Researcher: How does a nanobody grip a site that mixes acidic side chains, which need polar partners when buried, with hydrophobic ones? The target is the barrier-to-autointegration factor-like protein of bees (Anthophila).

Target sequence: MSSTSQKHKNFVAEPMGDKPVTDLAGVGEVLGRRLEAAGFDKAYVVLGQYLVLKKNRELFQEWMKDACSANAKQSSDCYQCLSDWCEEFL

Starting nanobody: QVQLVETGGGLVQPGGSLRLSCTASGFTISRAGMHWVRQAPGKGLEWLSGIRAFGGRTFYADSVKGRFTISRDNAKNTLYLQMNSLQPDDTAVYFCAKGYMSGGRFEAHYWGQGTQVTVSS

Modeller: All structures and binding effects here are inferred by computation, not observed. Numbering is sequential along each chain. The binder's CDR1 and CDR2 loops meet the target's C-terminal end, around Glu88, while CDR3 spans the helices carrying Lys9 and Asp84. Each candidate modifies the reference, the best design so far, and is compared with it.

Researcher: What do Lys98→Glu, Tyr100→His and Gly103→Tyr do to the binder?

Modeller: They are predicted to weaken binding. In the reference, Lys98 hydrogen-bonds to the target's Ala13 backbone, and Tyr100 lies against its His8, Lys9, Val12, Asp84 and Glu88. The candidate has no reliable pose, so its contacts are unknown.

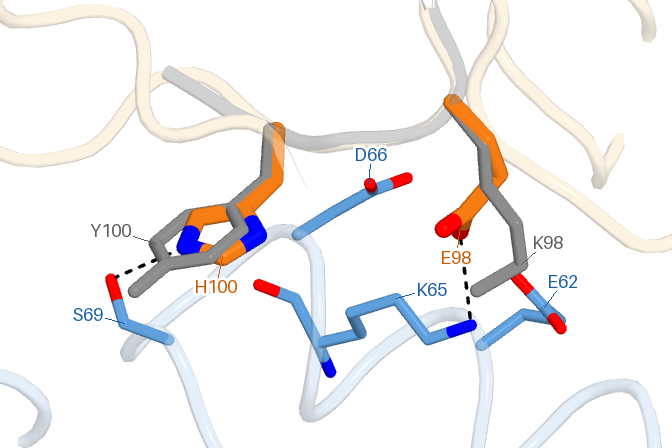
Tyr100→His and Lys98→Glu, with the old binder overlaid on the new pose: old side chains gray, new ones orange, and target Glu62, Lys65, Asp66 and Ser69 blue. Dashes in these pictures mark polar contacts in a single prediction; the text goes by what most predictions agree on, which may be fewer bonds.

Researcher: And Gly33→Asp, Tyr100→Leu and Ser102→Glu?

Modeller: This candidate ranks lower, with an uncertain pose. Gly33 sits beside target Glu88 and Ser102 hydrogen-bonds to target Asp84, so the added carboxylates may be repelled.

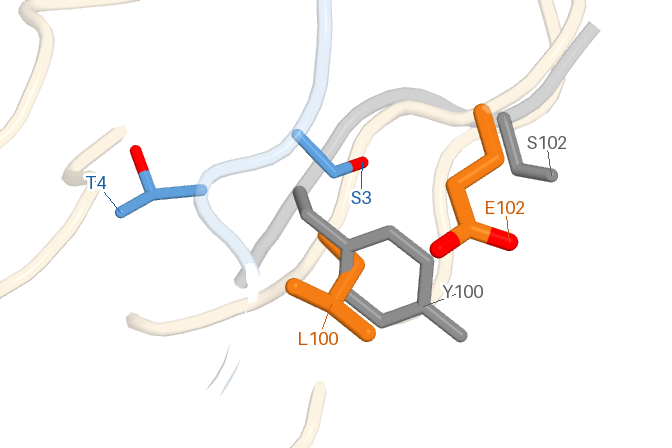
Tyr100→Leu and Ser102→Glu with target Ser3 and Thr4, the old binder overlaid on the new pose.

Researcher: What about Arg31→Glu, Ala53→Asn and Ser102→Tyr?

Modeller: That is expected to be a weaker binder. Ala53 normally rests against target Phe89 and pairs backbones with Glu88. Larger residues there and at 102 might not fit, though no dependable pose shows this.

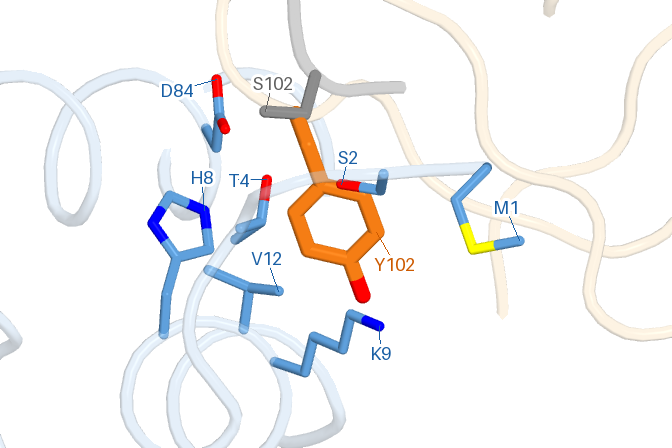
Ser102→Tyr with target residues including His8, Lys9 and Asp84.

Researcher: Ala53→Arg, Ser102→Leu and Ala108→Lys?

Modeller: Together they are predicted to diminish binding. Leucine cannot supply serine's hydrogen bond, and lysine adds bulk where Ala108's backbone bonds to target Lys9. The new placement is unresolved.

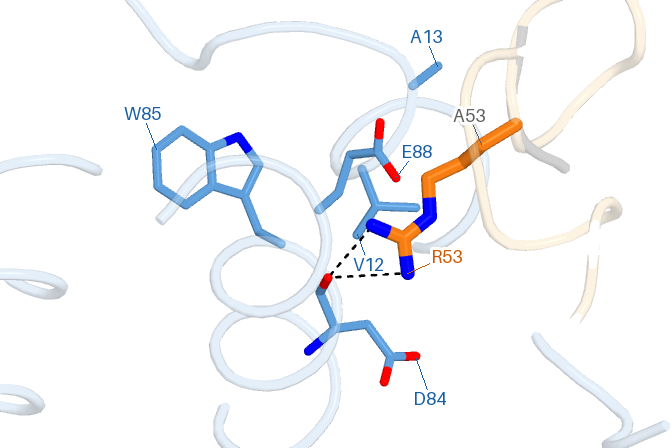
Ala53→Arg with target residues including Asp84, Trp85 and Glu88, the old binder overlaid on the new pose.

Researcher: How does His109→Asp fare alone?

Modeller: It ranks lower. His109 contacts target Lys9 and Ala13 and hydrogen-bonds to the Lys9 backbone. The pose becomes uncertain, perhaps because aspartate's side chain cannot donate that bond.

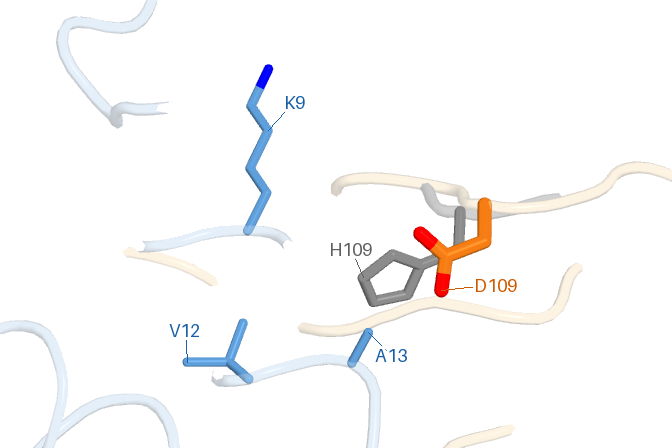
His109→Asp with target Lys9, Val12 and Ala13.

Researcher: What of Arg31→Gln, His35→Tyr and Ser102→Thr?

Modeller: They are predicted to weaken binding. His35 and Ser102 hydrogen-bond to target Glu88 and Asp84, respectively. Their replacements also have donors, so shape may be the problem, but there is no trustworthy pose to check.

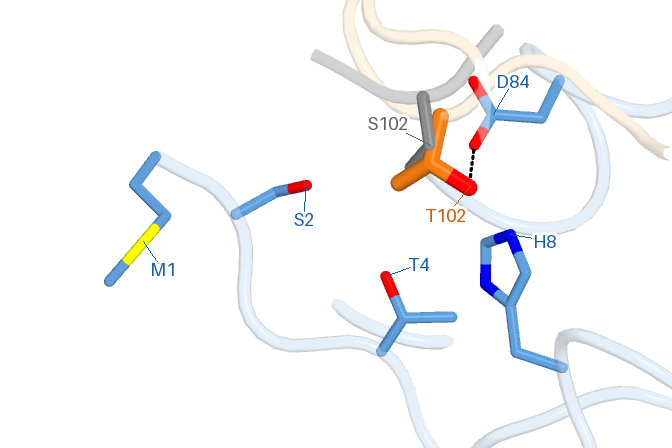
Ser102→Thr with target residues including Thr4, His8 and Asp84.

Researcher: And Gly55→Arg?

Modeller: It is predicted to boost binding greatly. Glycine has no steady contact, whereas arginine reaches from CDR2 to hydrogen-bond with the backbone of target Leu90. Its charge probably suits this acidic chain end. Binder Arg52 trades its Leu90 contacts for a salt bridge to Glu88, which also gains bonds from the binder's Gly33 and Ala53 backbones but loses its packing with Tyr100. This becomes the reference.

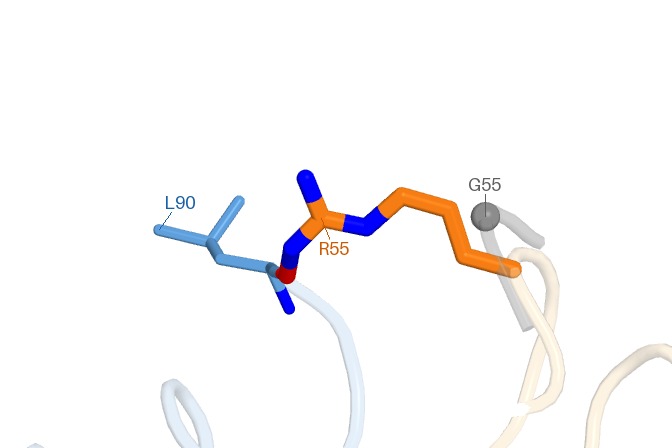
Gly55→Arg with target Leu90.

Researcher: What about Lys98→Phe, Ser102→Asn and Gly103→Ile?

Modeller: The candidate ranks far lower and cannot be placed reliably. Phenylalanine cannot reproduce Lys98's bond to target Ala13, and asparagine may disturb the bond to target Asp84.

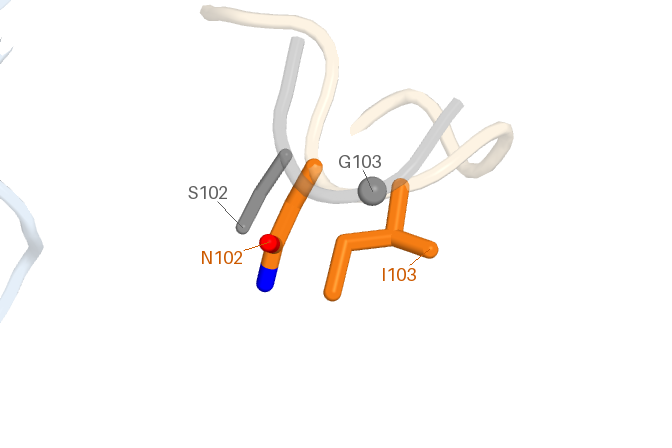
Ser102→Asn and Gly103→Ile, the old binder overlaid on the new pose, with no target residue near enough to draw.

Researcher: Gly33→Ser, Tyr100→Phe and Gly103→Arg?

Modeller: A much weaker binder is expected. Ser33 still bonds to target Glu88, Phe100 lies against target Thr4, Lys9, Val12 and Glu88, and Arg103 reaches target Gln80. Binder Ala53 loses a bond to Glu88, but other bonds appear, so the contacts do not explain the drop.

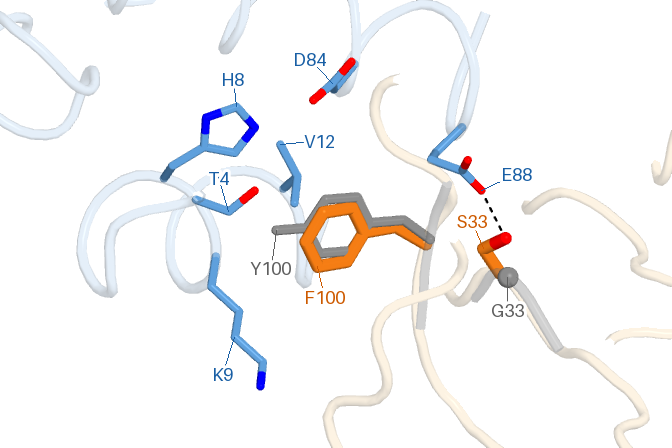
Tyr100→Phe and Gly33→Ser with target residues including Lys9, Val12 and Glu88.

Researcher: What does His109→Phe do?

Modeller: It is predicted to diminish binding sharply, leaving no reliable pose. A ring remains, but like aspartate it offers no donor to the target's Lys9 backbone, suggesting that histidine's hydrogen bond matters.

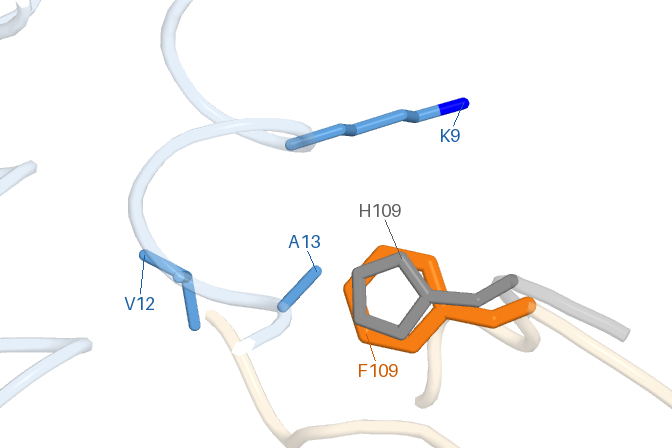
His109→Phe with target Lys9, Val12 and Ala13.

Researcher: And Ser102→Asn by itself?

Modeller: It ranks far lower, and its placement is doubtful. Asparagine is polar too, so the bond to target Asp84 probably depends on serine's small size and hydroxyl position.

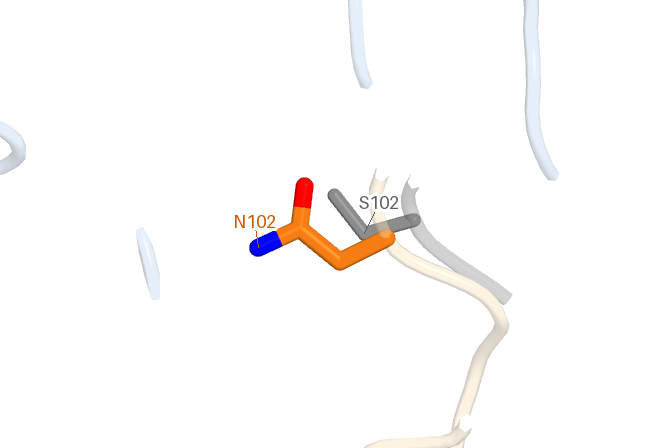
Ser102→Asn, the old binder overlaid on the new pose, with no target residue within drawing range.

Researcher: How about Tyr100→Phe, Arg105→Glu and Glu107→Met?

Modeller: These are predicted to strengthen binding. Phe100 keeps tyrosine's packing against target His8, Lys9 and Val12 and adds Asp84. Met107 settles against target Thr4, which glutamate only grazes, while position 105 stays peripheral. Binder Arg57 gains a bond to the target's Glu87 backbone. No edit can be credited alone, and all three enter the reference.

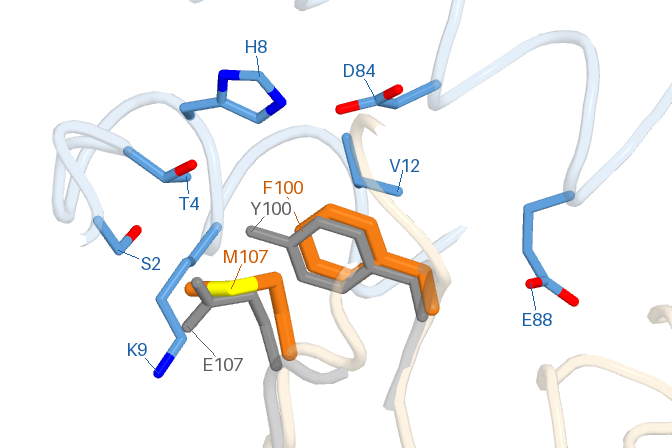
Tyr100→Phe and Glu107→Met with target residues including Thr4, His8, Lys9, Val12 and Asp84.

Researcher: Arg31→Ile?

Modeller: That is expected to be a weaker binder. Either side chain only brushes target Pro15 and Phe89, but binder Arg57 loses its bond to Glu87. Removing positive charge near an acidic region may also contribute.

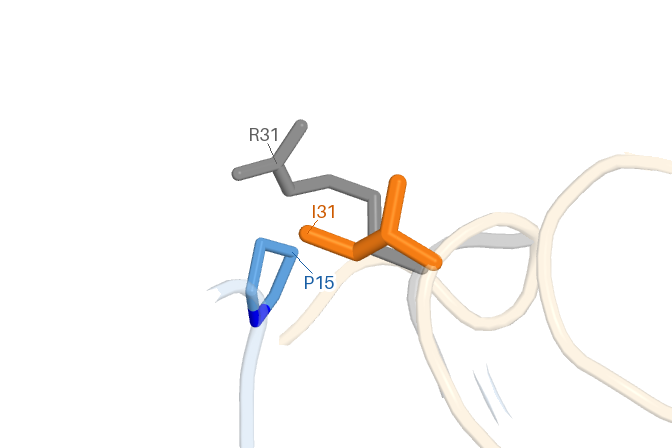
Arg31→Ile with target Pro15.

Researcher: What of Arg31→Tyr, Arg52→Lys and Phe106→Leu?

Modeller: They are predicted to weaken binding greatly, and the pose is unresolved. Arg52 forms salt bridges with target Glu87 and Glu88. Lysine keeps the charge but may not span both as arginine's broad guanidinium group does.

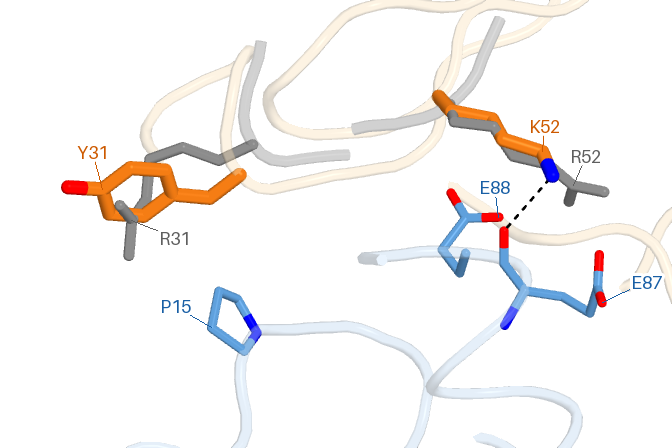
Arg52→Lys and Arg31→Tyr with target Pro15, Glu87 and Glu88.

Researcher: And Gly33→Lys, Phe54→Asn and Gly99→Lys?

Modeller: This ranks far lower, without a dependable pose. It removes the ring covering target Pro15 and Phe89. Both glycines sit by target Glu88, where lysines may be too bulky despite their complementary charge.

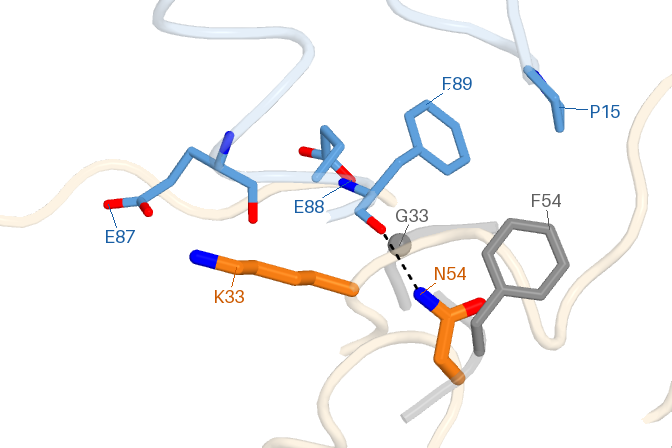
Phe54→Asn and Gly33→Lys with target Pro15, Glu87, Glu88 and Phe89.

Researcher: Arg31→Lys, Phe54→Gln and Gly99→Ala?

Modeller: The combination is predicted to diminish binding. Gln54 keeps target Phe89 but loses Pro15, while Lys31 and Ala99 make only glancing contacts. Binder Ala53 gains packing against Glu88, but His109 loses its bond to target Lys9. Either loss could matter.

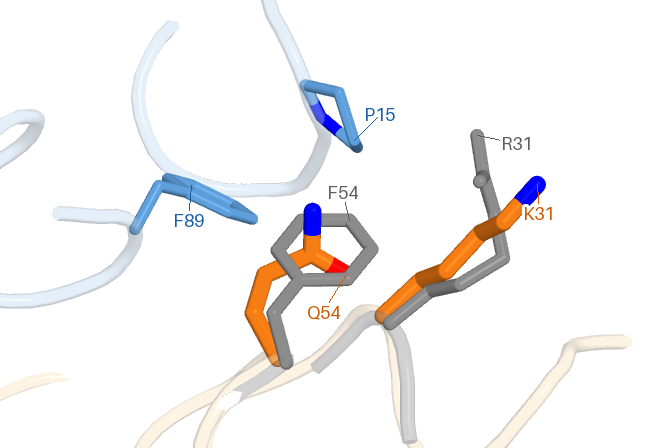
Phe54→Gln and Arg31→Lys with target Pro15 and Phe89.

Researcher: What about Gly103→Gln, Phe106→Leu and Met107→Glu?

Modeller: This is expected to be a stronger binder. Gln103 rests against target Gln80, where glycine has no steady contact. The restored Glu107 packs against and hydrogen-bonds to target Ser2 and Thr4, polar partners that plausibly suit a carboxylate better than methionine. Position 106 has no lasting contact either way. All three edits join the reference, their separate effects unknown.

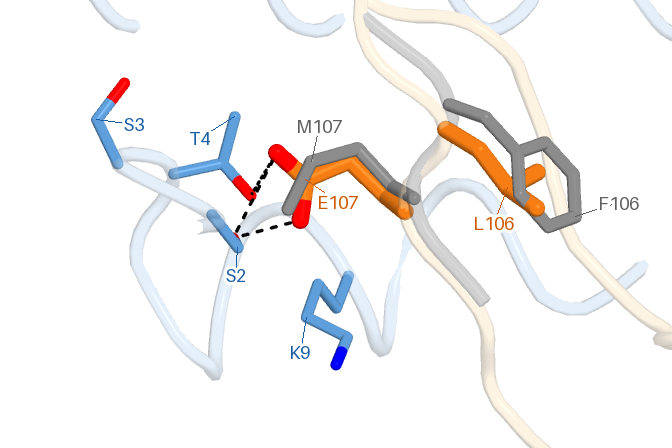
Met107→Glu and Phe106→Leu with target Ser2, Ser3, Thr4 and Lys9.

Researcher: Which design ranks highest overall?

Modeller: That one, far above the start. It carries Gly55→Arg, Tyr100→Phe, Gly103→Gln, Arg105→Glu and Phe106→Leu.

Its sequence: QVQLVETGGGLVQPGGSLRLSCTASGFTISRAGMHWVRQAPGKGLEWLSGIRAFRGRTFYADSVKGRFTISRDNAKNTLYLQMNSLQPDDTAVYFCAKGFMSQGELEAHYWGQGTQVTVSS

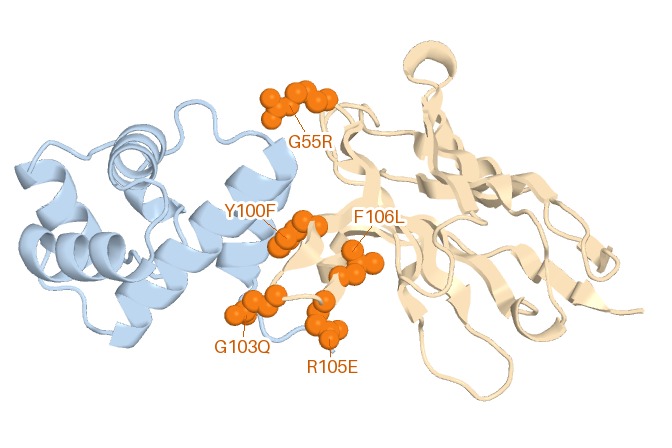
The final complex, target pale blue and binder pale orange, with side chains that differ from the start as orange spheres.

Researcher: So what does this target want from a binder?

Modeller: The predictions favor CDR2 arginines around the target's acidic end: Arg52 for the Glu87 and Glu88 carboxylates, and Arg55 and Arg57 for the Leu90 and Glu87 backbones. They favor aromatic rings at binder position 54, over target Pro15 and Phe89, and at 100, against target His8, Lys9 and Val12. Binder Ser102 and His109 appear to need precisely placed hydrogen bonds, to Asp84 and the Lys9 backbone, while the binder's polar Lys98, Gln103 and Glu107 extend the interface.

They disfavor the tested replacements of Ser102 and His109. Less certainly, since those edits come in groups, they also disfavor larger side chains at binder positions 33, 53 and 99, polar ones at 54, and the loss of Arg52 or Lys98.